Scientist: How does a small helical protein grip a site that is mostly exposed leucine, alanine and aromatic side chains, bordered by arginines?

Colleague: It has to cover greasy surface while accommodating the charged rim. The target is a phage-type endonuclease from Variovorax, and the binder is a 67-residue minibinder. Every structure and binding outcome here is a computer prediction, not a measurement.

Scientist: The target sequence is MPSTCSPNATAERWPSAVEAGLGCLDAAAAVGRDPFKSPVRLWMEKTERHDLLQPVDPCLVQSAESAAYWNRLLEPIVAAHYALRTGRQVKRTRDVLRHPQHPWMLAHPGREVVGVPDVQLLECRCVGMDAAALWGEGLPGCVRIQMLHRLAVTGAQVIDVVALICGQDLQIHRVERDEVEVSRLIDAEREFWHCVQTDCVPLAGDWAEV

The starting binder is MEEYIEEIEDLIDNFNPKELRDYHEELKFLAGGYPMISDEQVEEMIENGLLDELKKKLKEFVKKFLQ

Backbone model:
């Protein structure tokens, strides 16, 4: 009965949903760079204040749910296309990983690129019509932040992002670990997570990427 | 490639009718010129409870993509 007897109130609010921390999909919102979710909204979700959540534009809510739905359905075929296009083999990972020094940073399962030195990870995305514009000039900034989060947690140096846009356009982008950016991201996410732990509303994120 | 096909086949086996419809629609986009079955056939199979046969058809469709 460890969590129910703790004097730590944050432990008692944890885990109706397994995820006591920030996953890669939370990263851009936590630092104020998600076009669909503010830091305050993410904070309300993490502190389970669903009764305070404002109604959102139905297009925005449906868009986020549609992306997750389609990604679940199509991720394996997108991964297969990456393998076919690049000649690389990728395998699904099964474990949720935690950053070894920052256990509040989580990486949910994705794919590893097998047997080559130039890239270690693959992230697959399916992008519907309502988000396609974000990919019009390459990798969206919010997705890049999500990849930096995954690189930080895993310790990997390079991740490829393969995106199937509207069922037709396949883009492959590469993100390389940069220690300065990773350190900045960890600091910004720690500040956000501290607001969750102390039940204090976060300020606007201040991610400053050059 | 065989391991990716097996993974996709396992996923399809767990689809409900809505997922089967949606997946068929996306496979049509991906195929470009390889429609295996029509939308009417998909609806007919679902209405008649032929979900296992529909799953088999979708798996065949996926295999043609990945060749």
């Amino acid at each position: 009965m460890p969590s129910t007897c703790s004097p730590n109130a944050t432990a008692e609010r944890w885990p109706s949903a397994v995820e006591a921390g920030l996953g890669c999909l939370d990263a851009a919102a936590a630092v104020g760079r998600d076009p669909f979710k503010s830091p305050v909204r993410l904070w309300m979700e993490k502190t389970e204040r669903h009764d305070l959540l404002q109604p959102v534009d139905p297009c925005l809510v449906q868009s986020a749910e549609s992306a997750a739905y389609w990604n679940r359905l199509l991720e394996p075929i997108v991964a297969a296309h990456y393998a076919l296009r690049t000649g690389r083999q990728v395998k699904r990972t099964r474990d949720v990983l935690r950053h070894p020094q920052h256990p509040w940073m989580l990486a949910h399962p994705g794919r590893e690129v097998v047997g080559v030195p130039d890239v270690q990870l693959l992230e697959c995305r399916c992008v519907g019509m309502d988000a396609a514009a974000l990919w019009g000039e390459g990798l969206p900034g919010c997705v890049r932040i999500q990849m930096l989060h995954r690189l930080a947690v895993t310790g990997a140096q390079v991740i490829d992002v393969v995106a199937l846009i509207c069922g037709q356009d396949l883009q492959i982008h590469r993100v390389e670990r940069d220690e300065v950016e990773v350190s900045r991201l960890i600091d910004a996410e720690r500040e956000f997570w501290h607001c969750v732990q102390t039940d204090c509303v976060p300020l606007a994120g201040d991610w400053a990427e050059v | 490639m065989e391991e990716y096909i097996e993974e996709i086949e396992d996923l399809i086996d767990n689809f409900n009718p809505k997922e089967l419809r949606d997946y068929h629609e996306e496979l049509k986009f991906l195929a470009g010129g390889y429609p295996m079955i029509s939308d009417e056939q998909v609806e007919e199979m679902i209405e008649n409870g032929l979900l296992d046969e529909l799953k088999k058809k979708l798996k065949e469709f996926v295999k043609k993509f990945l060749q």

Each variant is compared with the parent, the best design so far. What happens with p.Tyr4Phe and p.Asp22Tyr in the binder?

Colleague: Tyr4 lies against the target's Ala80, Ala83 and Val90, hydrogen-bonding to the Val90 backbone. Asp22 touches target Trp70 and hydrogen-bonds to Tyr69. Predicted binding is reduced. Tyr22 reaches Trp70 and Leu74, but both original hydrogen bonds go, as does binder Glu19's salt bridge to Arg72. Either mutation could be responsible.

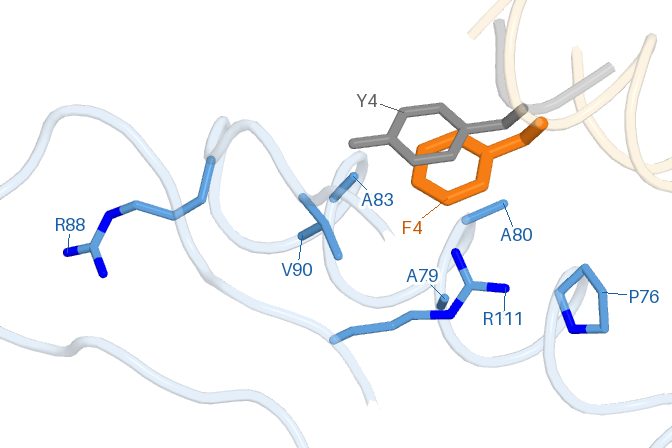
Binder p.Tyr4Phe near target Ala80, Ala83 and Val90, with the old side chain gray, the new one orange and target residues blue. Dashes in these pictures mark polar contacts in a single prediction; a bond that most other predictions lack is treated as absent in the text.

Scientist: And p.Tyr4Phe with p.Leu30Ile?

Colleague: Leu30, in the binder's second helix, only grazes target Ile77, Leu164 and Gly167. The pair is predicted to be beneficial and becomes the parent. Phe4 covers target Ala79, Ala80, Ala83 and Val90, while Ile30 settles against Leu164 and Gly167. Closer nonpolar packing probably helps, though neither mutation is isolated.

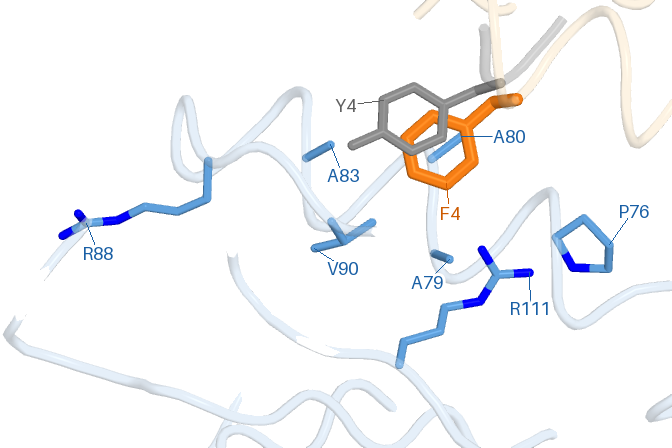
Binder p.Tyr4Phe beside target Ala79, Ala80, Ala83 and Val90.

Scientist: What about p.Asp22Tyr alone?

Colleague: Asp22 still hydrogen-bonds to target Tyr69 and touches Trp70. The mutation is predicted to destabilize the complex. Tyr22 spreads over Trp70, Leu73 and Leu74, but gives up that bond and seems to displace binder Glu26 from Trp70. In this parent, the trade apparently doesn't pay.

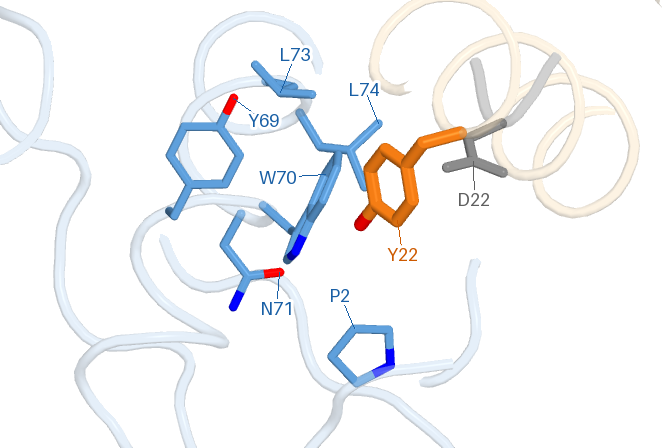
Binder p.Asp22Tyr among target Tyr69, Trp70, Leu73 and Leu74.

Scientist: How do p.Ile8Ser and p.Lys18Glu fare together?

Colleague: Ile8, in the first helix, rests on target Pro76 and Ile77, and Lys18 just brushes Tyr69. This variant is much less likely to bind, by the model. No reliable binding arrangement emerges, so I can't separate the smaller side chain's effect from the charge reversal's.

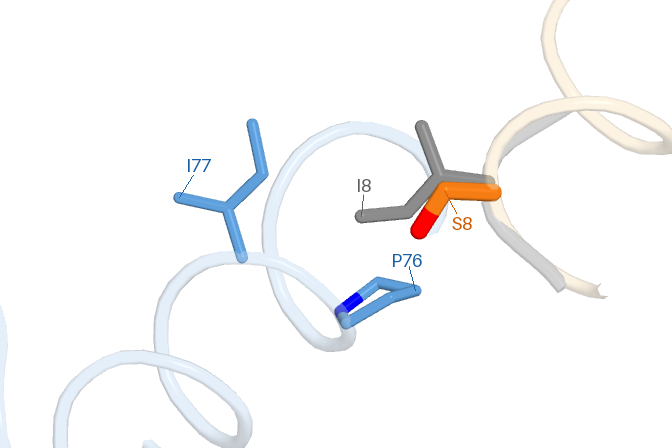
Binder p.Ile8Ser near target Pro76 and Ile77, with the variant overlaid on the parent's pose.

Scientist: Then p.Ile8Ser by itself?

Colleague: That replaces the same contact with target Pro76 and Ile77, and predicted binding is reduced. Ser8 hardly reaches either, and binder Leu11 slips off Leu73. A small polar residue presumably leaves this patch poorly covered in this parent.

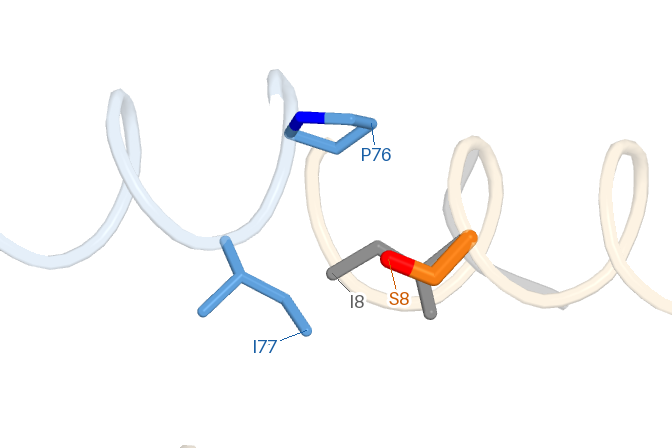
Binder p.Ile8Ser facing target Pro76 and Ile77.

Scientist: Suppose p.Ile8Ser comes with p.Phe65Ile.

Colleague: Alongside Ile8's contacts, the parent has Phe65, in the fourth helix, leaning on target His81. The combination is predicted to be advantageous, and both mutations carry forward. The contacts don't explain it: both new side chains make only marginal contact, and Leu11 again leaves Leu73. Ile65 evidently helps alongside Ser8, but its effect alone is unknown.

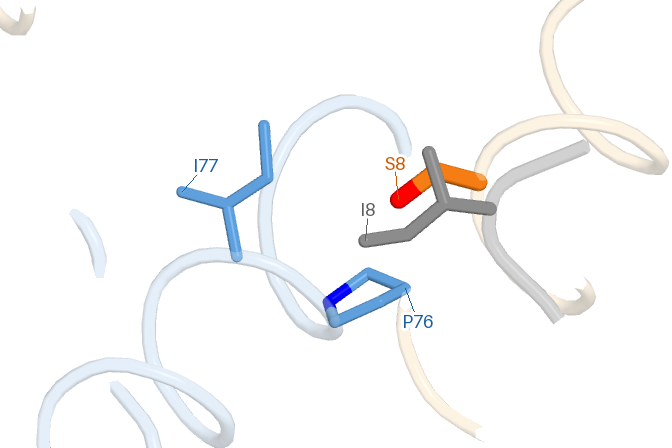
Binder p.Ile8Ser with target Pro76 and Ile77.

Scientist: What does p.Met1Trp do?

Colleague: Met1, at the binder's tip, touches target Leu84. Tryptophan is predicted to be highly damaging. It contacts both Ala80 and Leu84, so lost contact isn't the explanation. Perhaps a rigid, bulky ring fits less comfortably than flexible methionine.

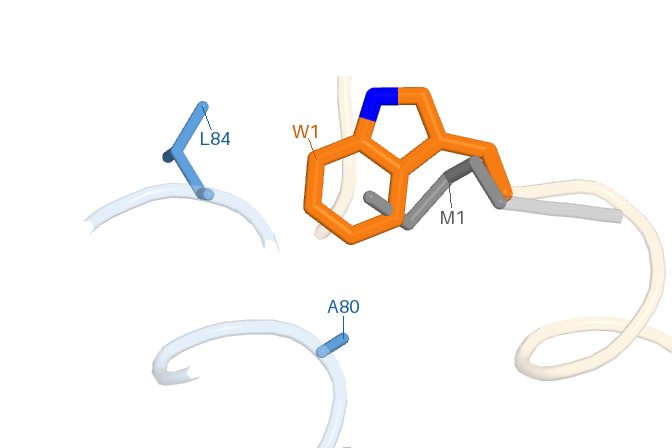
Binder p.Met1Trp beside target Ala80 and Leu84.

Scientist: And p.Asp22Tyr in the current parent?

Colleague: Asp22 again touches target Trp70 and hydrogen-bonds to Tyr69. Predicted binding is improved, making this the new parent. Tyr22 covers Trp70, Leu73 and Leu74, and binder Glu19 bonds to Tyr69, much as before. This time Leu11 also regains Leu73, and Ile30's backbone hydrogen-bonds to target Gln168, although Phe4 leaves Val90 and Glu19 leaves Arg72. Ser8 and Ile65 may let the binder seat itself in a way that suits the ring.

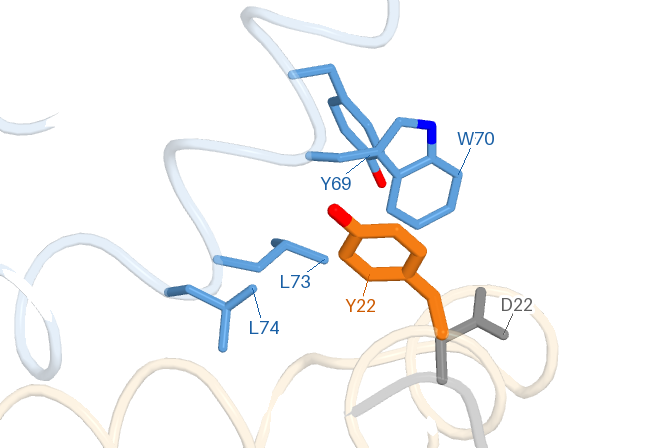
Binder p.Asp22Tyr against target Tyr69, Trp70, Leu73 and Leu74.

Scientist: How about p.Gly32Arg?

Colleague: Gly32 sits in a binder loop, skimming target Gln168. Arginine is predicted to destabilize the complex severely. It finds no lasting partner, the binder shifts, and the backbones of Phe29 and Ile30 lose their hydrogen bonds to Gln168. Glycine probably permits a turn that positions them.

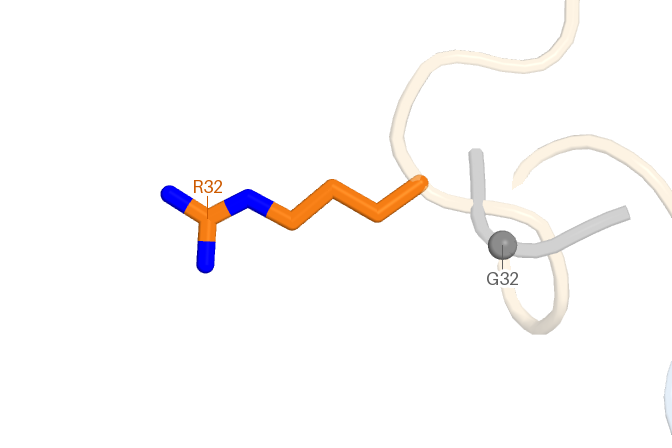
Binder p.Gly32Arg, with the parent overlaid on the new pose and no target residue close enough to draw.

Scientist: What comes of p.Glu3Pro?

Colleague: Glu3, early in the first helix, has only a glancing contact with target Val90. Predicted binding is sharply reduced. Pro3 makes no persistent contact, and although binder Phe4 and Phe29 gain some, Ile30 loses Gly167 and its bond to Gln168. Proline may distort the helix's start, or the lost negative charge may matter.

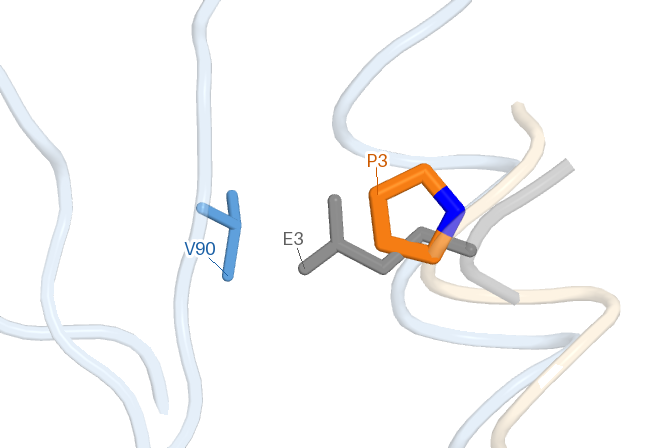
Binder p.Glu3Pro near target Val90.

Scientist: And p.Lys18Glu on its own?

Colleague: In this parent, Lys18 lies against target Trp70. The mutation is predicted to be strongly deleterious, leaving no dependable pose. Lysine's long chain and positive charge can both suit an aromatic ring, whereas glutamate adds negative charge beside binder Glu19. That may also explain the earlier result with Ser8.

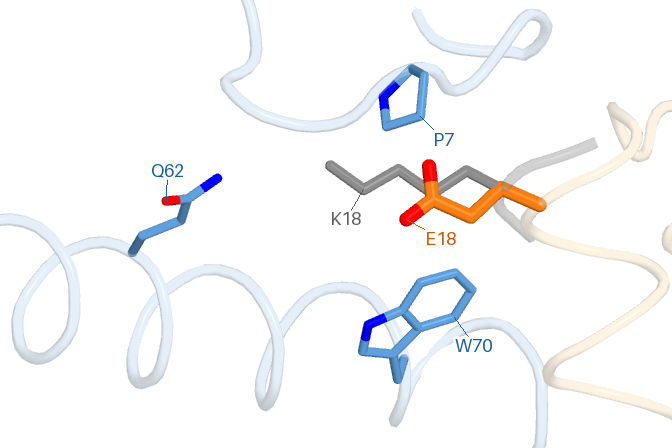
Binder p.Lys18Glu near target Trp70 and Gln62.

Scientist: What if p.Gly32Arg is paired with p.Lys63Arg?

Colleague: Gly32 skims target Gln168, while Lys63, in the fourth helix, has no regular target contact. The variant is far less likely to bind, by the model. Neither arginine engages the target steadily, the binder moves, and Ile30 loses its bond to Gln168. Replacing the glycine is probably explanation enough.

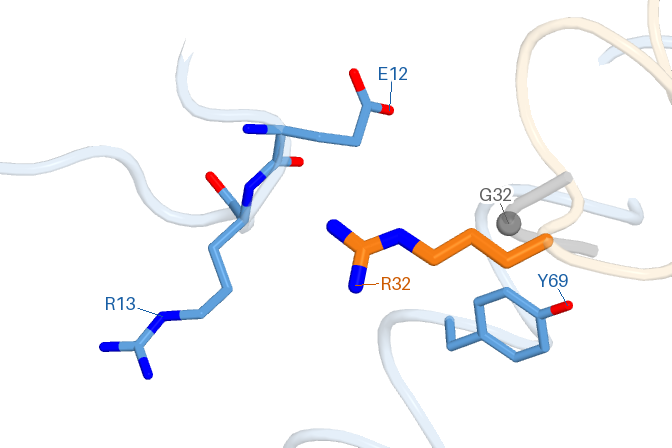
Binder p.Gly32Arg with target Glu12, Arg13 and Tyr69, the parent overlaid on the new pose.

Scientist: Consider p.Glu7Asp with p.Leu11His.

Colleague: Glu7 touches target Pro76 and forms salt bridges with Arg92 and Arg111. Leu11 covers Leu73 and Pro76. The pair is predicted to be very damaging, and the model can't place the binder confidently. Aspartate may be too short for the arginines, and histidine too polar for the patch, but their effects aren't separable.

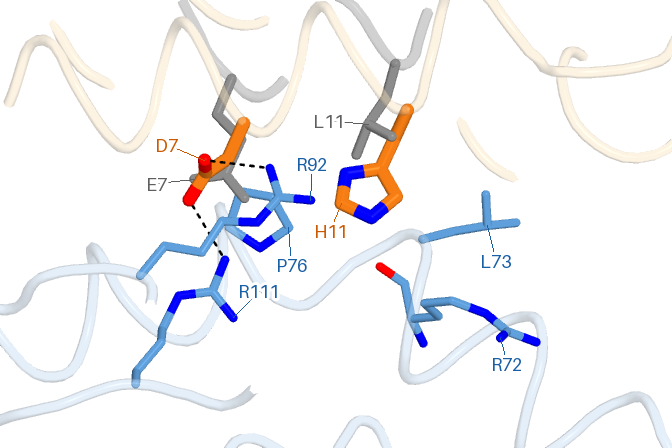
Binder p.Glu7Asp and p.Leu11His near target Leu73, Pro76, Arg92 and Arg111.

Scientist: And p.Glu7Arg with p.Tyr23Asn?

Colleague: Glu7 holds those salt bridges, and Tyr23 rests on target Leu73 and Leu74. Predicted binding is greatly reduced, again without a trustworthy pose. Arg7 would face like charges, and Asn23 would cover less of the leucines. Either could be enough.

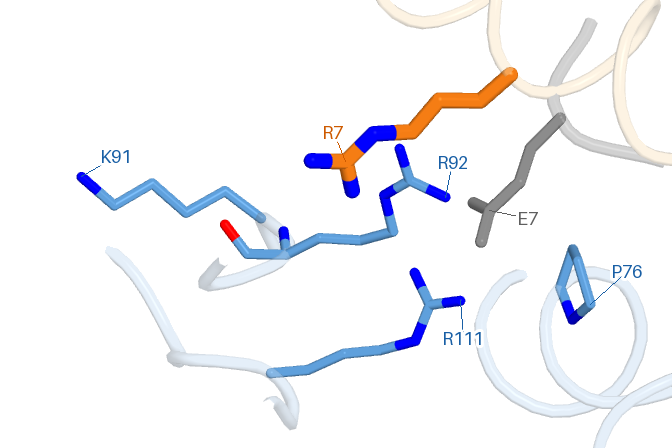
Binder p.Glu7Arg near target Pro76, Arg92 and Arg111, with the variant overlaid on the parent's pose.

Scientist: What about p.Tyr23Phe with p.Ile30Leu?

Colleague: Tyr23 covers those leucines, while Ile30 touches target Leu164 and Gly167 and bonds through its backbone to Gln168. Together the mutations are predicted to be markedly deleterious. Phe23 keeps both leucines and adds Ile77. Leu30 keeps Leu164 but moves toward His81, and the backbone bonds from positions 29 and 30 to Gln168 vanish. Isoleucine's branching may hold that segment in place, though the missing tyrosine hydroxyl could also matter.

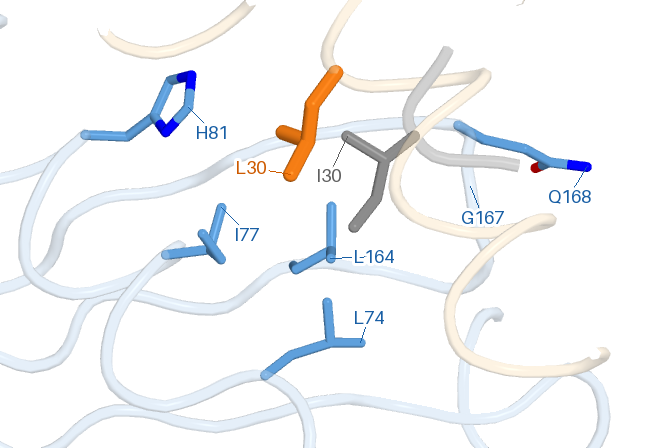
Binder p.Ile30Leu among target His81, Leu164, Gly167 and Gln168.

Scientist: Which design comes out best overall?

Colleague: The one carrying p.Tyr4Phe, p.Ile8Ser, p.Asp22Tyr, p.Leu30Ile and p.Phe65Ile. Its predicted binding is greatly improved over the start, with a confidently modelled interface. Its sequence is MEEFIEESEDLIDNFNPKELRYYHEELKFIAGGYPMISDEQVEEMIENGLLDELKKKLKEFVKKILQ

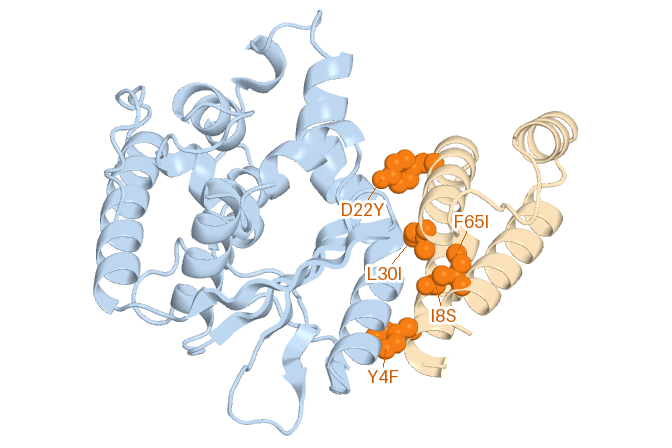
The final complex, with the target pale blue, the binder pale orange and side chains that differ from the start as orange spheres.

Scientist: So what does this target want from a binder?

Colleague: The predictions favor nonpolar cover along its exposed helical surface: binder Met1 and Phe4 around Ala80, and Leu11, Phe15, Tyr22 and Tyr23 around Leu73. At the edges, they favor a long acidic side chain at position 7 for Arg92 and Arg111, lysine at 18 against Trp70, and Ile30 against Leu164, with Gly32 nearby and backbone hydrogen bonds to Gln168. The support for positions 7, 11, 23 and 30 comes from paired mutations, and Phe15 is never varied.

Context matters too, since Ser8 is favored only with Ile65, and Tyr22 only once both are present. The predictions argue against tryptophan at 1, proline at 3, glutamate at 18 and arginine at 32, and against disturbing the salt bridges and leucine contacts together.